Engineer: The site on this gammaproteobacterial antibiotic biosynthesis monooxygenase mixes greasy helix and strand surfaces with loop prolines, glutamines and lysines. How can a nanobody cover the hydrophobic parts while accommodating their polar neighbours?

The target is: MIVIIATMKVKEGSGPEFESVMSELADAVRKDEPGNIQYTINLTSDGDYVILEKYKDQAAVQAHQKATHFKTSFPKLSQHLDGPPKIQFLKEVY

The starting nanobody is: QVQLVESGGGLVQPGGSLRLSCAASGFVTGIYITSWVRQAPGEGFEWVSSIMYGGFTFDGDSAKGRFTTSRDDAKNTLYLQMSNLQPEDTGVYYCATLVQLSSGRSKYSWGQGTQVTVSS

Predicted starting complex, target first:
């Protein structure tokens, strides 16, 4: 299992629009990517967004990166970012 | 061992242009995302721009309309084309890059930085 944490800072006031676009993306990921196990959108107490992702293998990660719904959603997200996207890869231990 | 080397910095007059490069080596088979960040003297890091696989870009407010990011996957090299530079753009520019290694693992690395000085 491959676990990904994607942390994104969002511009003040952009939260609702960011959440709307991300929710559409998350729905498409869950529906159309059979190798995706989890794709959730989370908010920290500091107002940062954390996307928690789980994929069965590397091929599933690559399928996500090439997906039309990802390519369509990403330009809509970029205008709301207020910091560098931060990506961590994790090994699931238990 | 993964190495990132920034280059292309220098001294320019206000309104000038520079092209920064970030070359990745050391068993790198792919680049997930590169973020260009800068640090002015006595300041914290400021995000400038990011580019990820597929060529998708994310620009900070300071970069919009003036800076263009690009990537050459065959050379494992990232570029930042800067135009209309102003004194407030002065600082050390770093590339922070998440790379895929031939082992199948991924790693974040930072370069040493390249100095950009904009002064009349």
């Amino acid at each position: 299992m491959i676990v990904i944490i994607a942390t994104m800072k969002v511009k003040e006031g952009s939260g609702p629009e960011f959440e709307s676009v991300m929710s559409e993306l998350a729905d498409a990921v869950r529906k159309d990517e059979p190798g995706n196990i989890q794709y959730t959108i989370n908010l920290t107490s500091d107002g940062d967004y954390v996307i928690l992702e789980k994929y069965k293998d590397q091929a599933a990660v690559q399928a996500h990166q090439k997906a039309t719904h990802f390519k369509t959603s990403f330009p809509k997200l970029s205008q709301h970012l207020d910091g560098p996207p931060k990506i961590q890869f994790l090994k699931e231990v238990y | 061992q993964v190495q990132l080397v920034e280059s292309g910095g220098g001294l320019v007059q206000p309104g000038g242009s520079l092209r920064l490069s970030c070359a990745a080596s050391g068993f790198v088979t792919g680049i997930y995302i590169t973020s260009w960040v800068r640090q002015a003297p006595g300041e914290g890091f400021e995000w400038v721009s990011s580019i990820m696989y597929g060529g998708f870009t994310f620009d900070g407010d300071s970069a919009k309309g003036r800076f263009t990011t690009s990537r050459d996957d065959a050379k494992n090299t990232l570029y930042l084309q800067m135009s209309n530079l102003q004194p407030e753009d002065t600082g050390v520019y770093y590339c922070a890059t998440l790379v895929q290694l031939s082992s199948g693992r991924s790693k974040y690395s930072w370069g040493q930085g390249t100095q950009v000085t904009v002064s009349s």

Analyst: Every structure and outcome here is computed, not measured. Numbering runs sequentially along each chain, with no antibody scheme. Substitutions are always in the binder, and each candidate is built on, and compared with, the best design so far.

Engineer: Characterise the outcome of F56L, in CDR2.

Analyst: Predicted binding is essentially unchanged. Leucine meets the same target residues as phenylalanine, F70, K71 and F74, so the ring seems dispensable. The starting design stays.

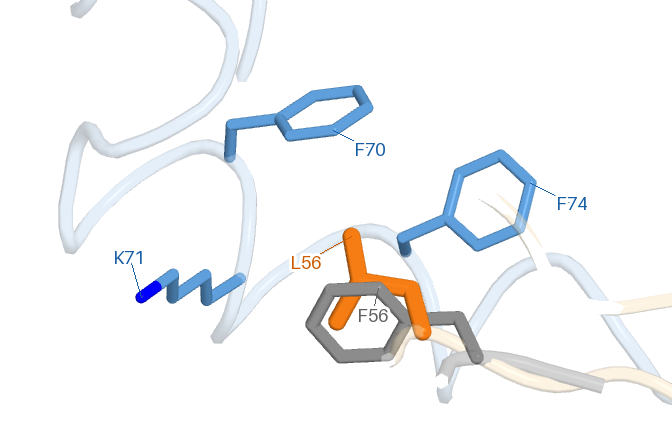
F56L beside target F70, K71 and F74, with the old side chain gray, the new one orange and target residues blue. These views use one predicted model apiece and draw its polar contacts as dashes; a bond that most other predictions lack is treated as absent in the text.

Engineer: How does I33A, in CDR1, alter the interaction?

Analyst: The predicted interaction is diminished. Isoleucine rests on target P85 and I87. Alanine may be too short to do so, though the variant has no reliable pose to confirm it.

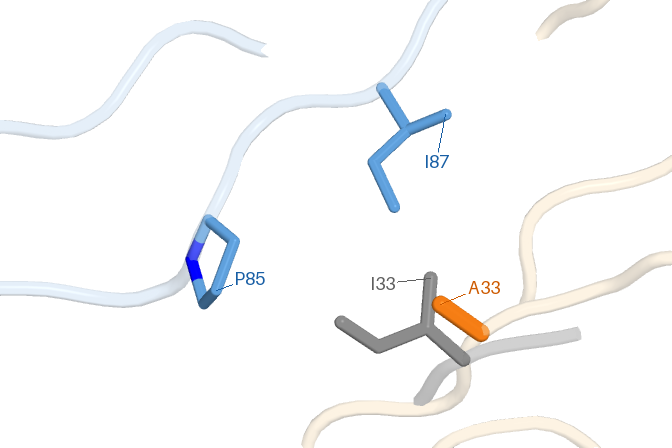
I33A beside target P85 and I87.

Engineer: Does S35R/Y53N, spanning CDR1 and CDR2, reduce binding?

Analyst: Yes, predicted binding falls sharply. Serine grazes target P84 and P85, while tyrosine lies against target Q65 and F70. The variant cannot be placed confidently, and neither substitution can be blamed alone.

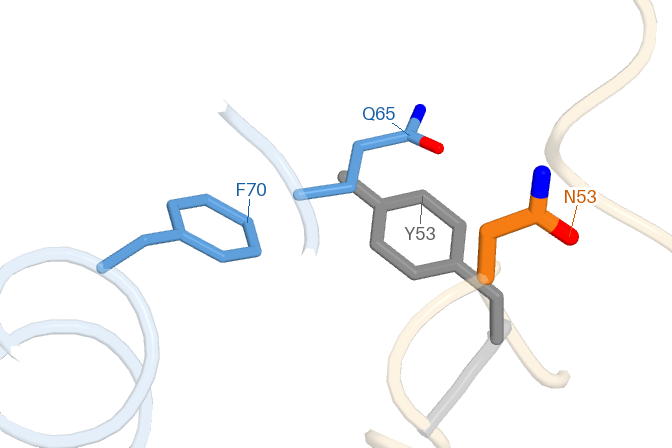
Y53N beside target Q65 and F70.

Engineer: Does S35Y weaken or strengthen the association?

Analyst: It weakens the modelled association, leaving no dependable pose. The space beside the target's two prolines may suit serine but not a bulky ring.

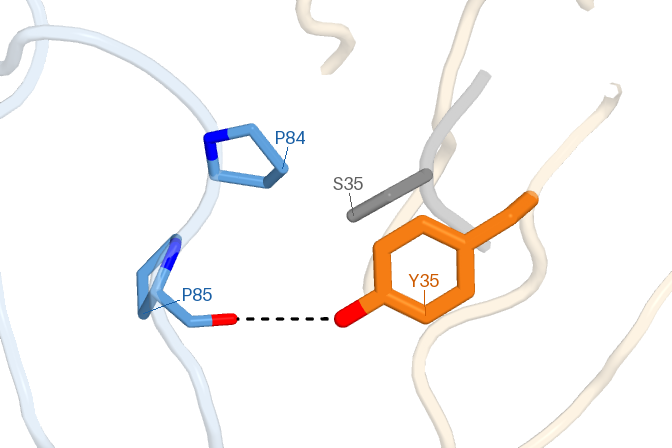
S35Y beside target P84 and P85.

Engineer: Pick the word for S35L/F58V: stronger or weaker?

Analyst: Weaker, in the prediction, with an uncertain pose. In CDR2, F58 covers target F74, S78, L81 and P85. Valine might underfill that patch, or leucine might crowd position 35.

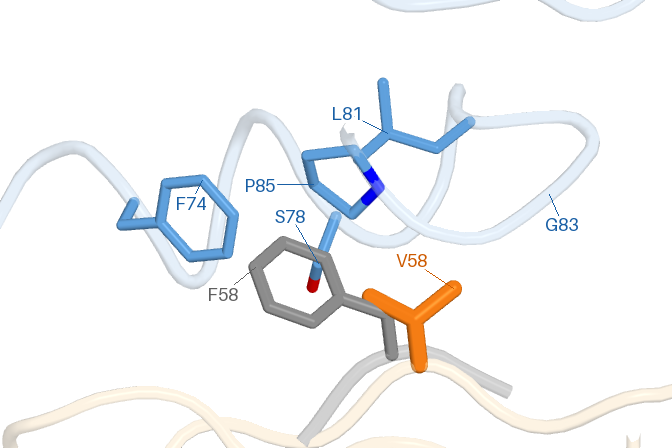
F58V beside target F74, S78, L81, G83 and P85.

Engineer: Is T57Y, in CDR2, bad news for binding?

Analyst: Yes, it is predicted to be. Threonine only brushes target S78, and the variant has no trustworthy pose, so contacts don't explain the loss.

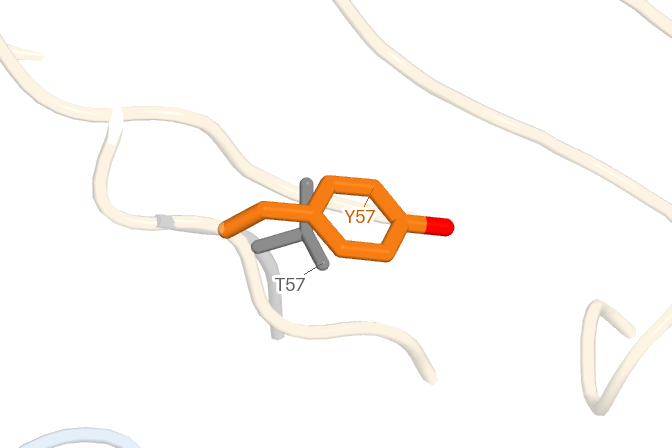
T57Y, with no target residue near enough to draw.

Engineer: What is the outcome of L98I/S106I, in CDR3?

Analyst: Computed binding is about the same. Position 98 keeps target F89 but loses I87, while 106 goes from grazing F89 to resting on it. The pose shifts, adding contacts with target Q65, P75 and P84. Gains and losses may cancel, and the starting design remains.

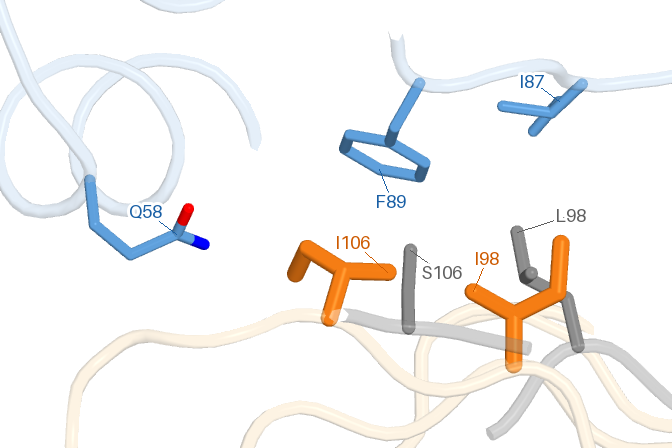
L98I/S106I beside target Q58, I87 and F89.

Engineer: State how F58L/Q100L alters the interaction.

Analyst: The predicted interaction is enhanced, and both substitutions carry forward. L58 keeps the ring's partners and adds target L77, while binder D59 gains a backbone hydrogen bond to target S78. In CDR3, Q100 skims target Q58, whereas L100 has no consistent partner at this stage. Leucine may fit the patch at 58 better, but neither change is isolated.

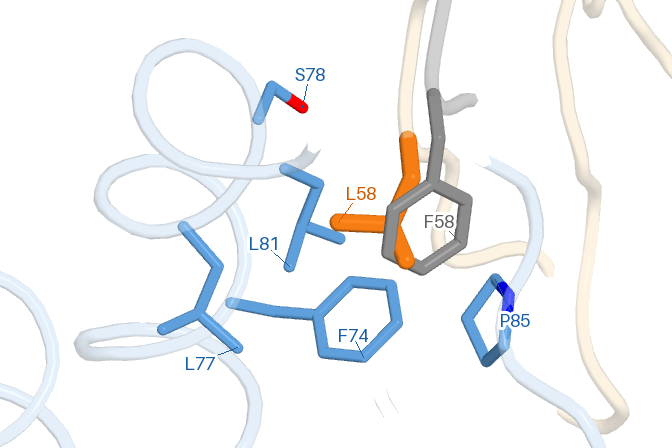
F58L beside target F74, L77, S78, L81 and P85.

Engineer: Does Y32V/M52I reduce binding?

Analyst: Yes, it is expected to. In CDR1, valine retains tyrosine's contact with target F89. In CDR2, isoleucine keeps methionine's contact with target F74 and adds F70. These contacts leave the decline unexplained.

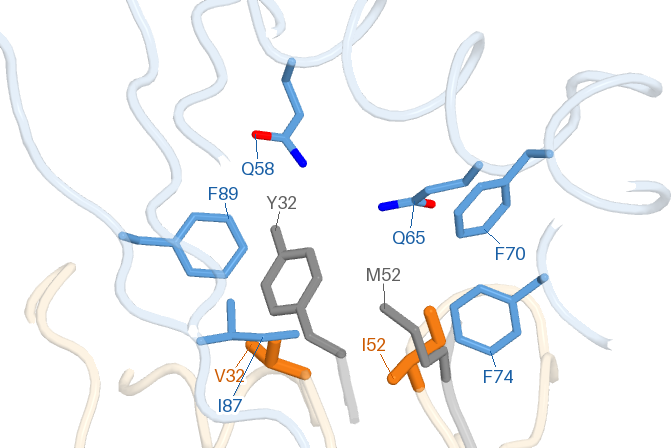
Y32V/M52I beside target residues including F70, F74 and F89.

Engineer: Does Y32V/S35R weaken or strengthen the association?

Analyst: It greatly weakens the predicted association. Beforehand, Y32 touches target F89 and S35 touches target P84; afterwards, no convincing pose emerges. Both candidates containing S35R fare very badly, suggesting that a long, charged side chain fits poorly there, although it never appears alone.

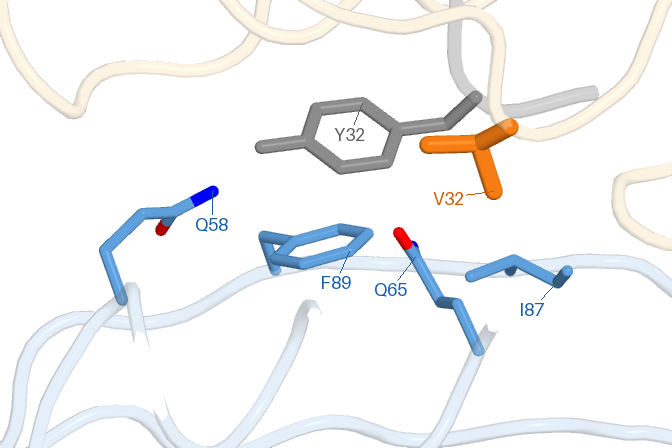
Y32V beside target Q58, Q65, I87 and F89.

Engineer: Stronger or weaker with Y53G/S106G?

Analyst: Stronger, by prediction, and the pair is kept. Position 53 gives up packing against target Q65 and K66, while 106 still just skims target F89. Binder T29 gains a backbone hydrogen bond to target Q62, and Y32 reaches target I4 and V61, though binder I33 and W47 lose target P85 and L81, respectively. Small, flexible glycines may let CDR1 settle closer.

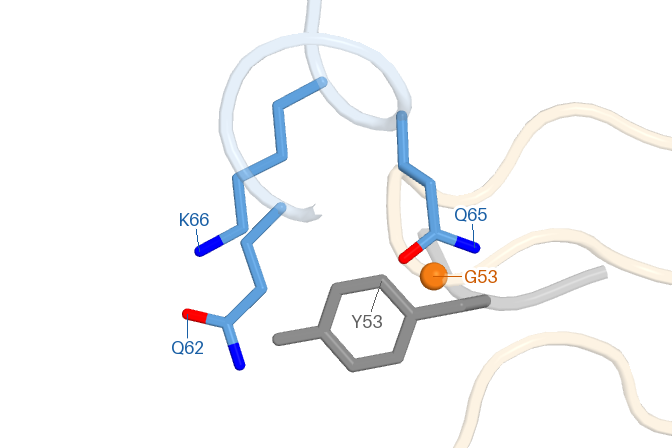
Y53G beside target Q62, Q65 and K66.

Engineer: Is G30F/Y32S, in CDR1, bad news?

Analyst: Yes, very bad news for predicted binding. Y32 now spans target I4, V61, Q65, I87 and F89, with a backbone hydrogen bond to Q65; serine keeps only F89. Position 30 goes from brushing target Q58 to lying against Q62 and Q65, and binder T29 loses its hydrogen bond. The new ring apparently cannot replace the old one, and may itself disturb the loop.

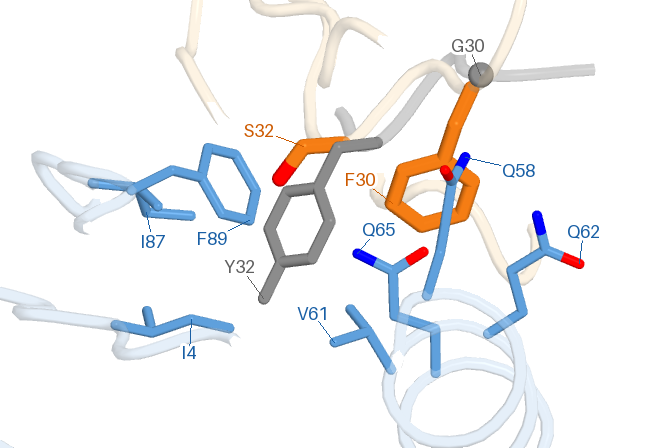
G30F/Y32S beside target residues including I4, V61, Q62, Q65 and F89.

Engineer: Characterise the outcome of I33R.

Analyst: Modelled binding is impaired. Isoleucine has no persistent contact by now, and arginine adds a hydrogen bond to the backbone of target P85. However, binder T29 loses its bond to target Q62, and Y32 loses target I4. Accommodating arginine probably displaces CDR1.

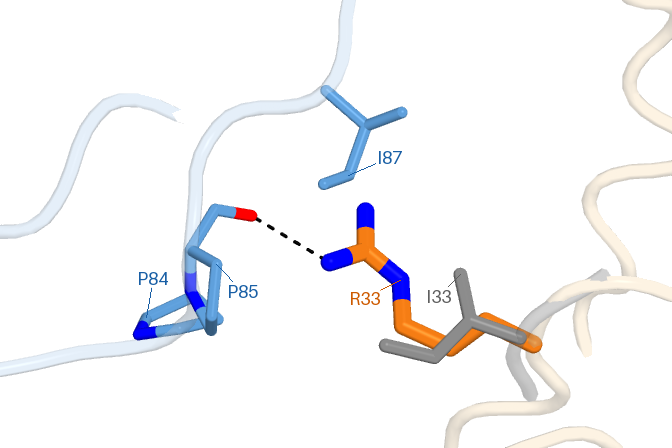
I33R beside target P84, P85 and I87.

Engineer: How does S103E, in CDR3, alter the interaction?

Analyst: It enhances the computed interaction and joins the best design so far. Serine has no regular partner, while glutamate just reaches target K91. Attraction between opposite charges is plausible, but no salt bridge appears.

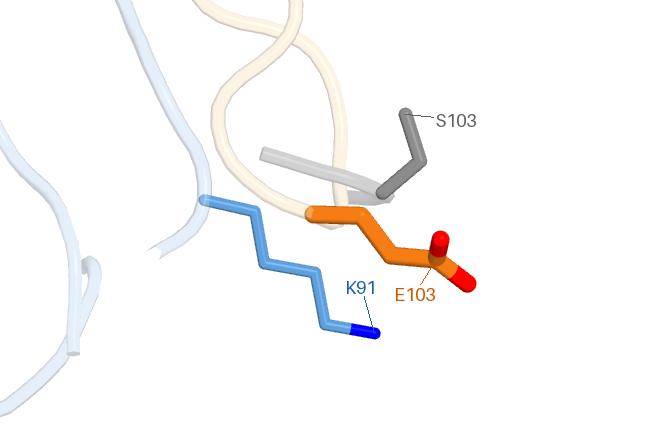
S103E beside target K91.

Engineer: Does F56A reduce binding?

Analyst: No, predicted binding increases, and alanine is retained. Phenylalanine contacts target K66, A67, F70, K71 and F74. Alanine meets F70, F74 and P75, and binder M52 now reaches F70 too. Removing bulk may let CDR2 sit more snugly against the target's rings, although the milder trim to leucine makes little difference in the starting design.

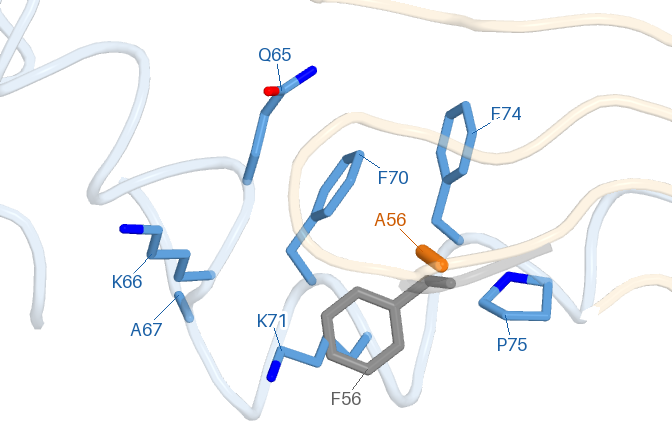
F56A beside target residues including K66, F70, K71, F74 and P75.

Engineer: Does M52Y weaken or strengthen the association?

Analyst: Neither, in the prediction, so methionine stays. Tyrosine keeps target F70 and F74 and adds Q65, while binder A56 picks up target K71. The extra contacts bring no evident benefit.

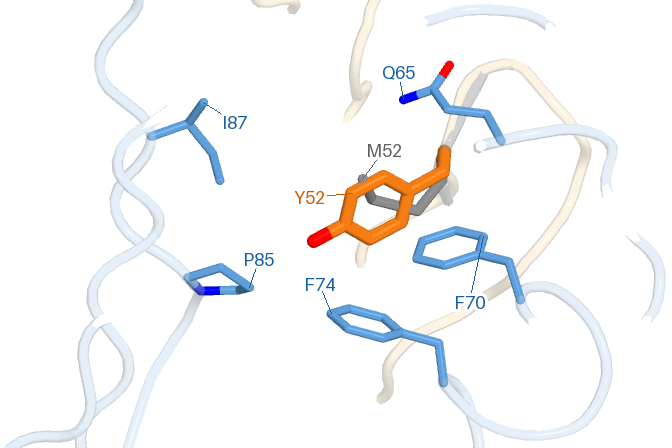
M52Y beside target Q65, F70, F74, P85 and I87.

Engineer: Is binding stronger or weaker with G104T, in CDR3?

Analyst: It is predicted to be about equal, so glycine remains. Glycine skims target F89 and L90, whereas threonine leans on target K91, and binder E103 gains target Q58. Packing against these flexible polar side chains may be worth little.

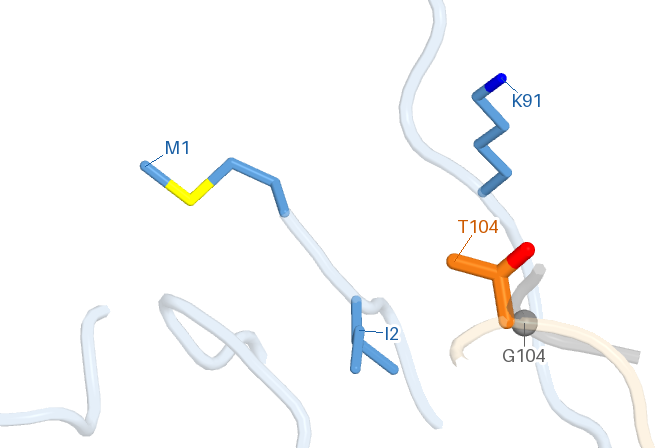
G104T beside target M1, I2 and K91.

Engineer: Is L100I bad news for binding?

Analyst: No, the prediction is neither good nor bad, and leucine stays. By now L100 lies against target Q58, V61 and F89, with a backbone hydrogen bond to Q58. Isoleucine keeps only F89, so the contacts don't explain the tie.

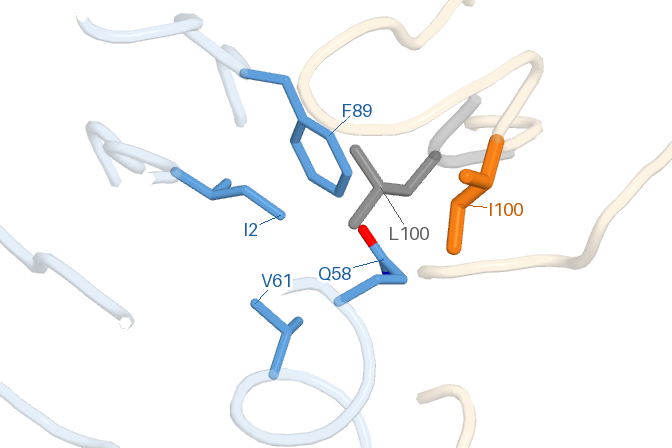
L100I beside target I2, Q58, V61 and F89.

Engineer: Which design is best overall?

Analyst: The one carrying Y53G/F56A/F58L/Q100L/S103E/S106G. Its predicted binding is far better than the starting nanobody's, and its interface is modelled with confidence.

Its sequence is: QVQLVESGGGLVQPGGSLRLSCAASGFVTGIYITSWVRQAPGEGFEWVSSIMGGGATLDGDSAKGRFTTSRDDAKNTLYLQMSNLQPEDTGVYYCATLVLLSEGRGKYSWGQGTQVTVSS

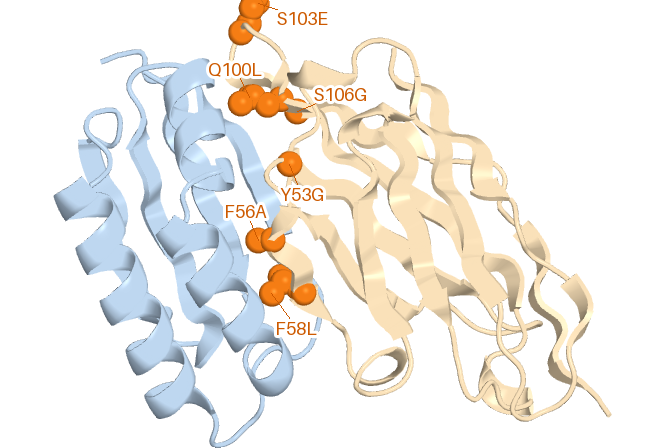
The final complex, with the target pale blue, the binder pale orange and side chains that differ from the start as orange spheres.

Engineer: What does this target want from a binder?

Analyst: The predictions favor hydrophobic cover on two patches. On one, a large aromatic at binder position 32 spans target I4, V61, I87 and F89, supported by aliphatic residues at 98 and 100. On the other, methionine or tyrosine at 52 and a small alanine at 56 meet target F70 and F74, while leucine at 58 extends to target L81 and P85.

Around these patches, binder T29, Y32, D59 and L100 make backbone hydrogen bonds. Framework W47 covers target G83 and P84, and framework D61 forms a salt bridge with target K11, though neither is varied here. The predictions also favor glutamate at 103, near target K91, and glycines at 53 and 106 as a pair.

They argue against enlarging binder S35, replacing I33 with alanine or arginine, or putting tyrosine at 57. Shrinking Y32 also looks risky, since every candidate that includes such a change fares worse.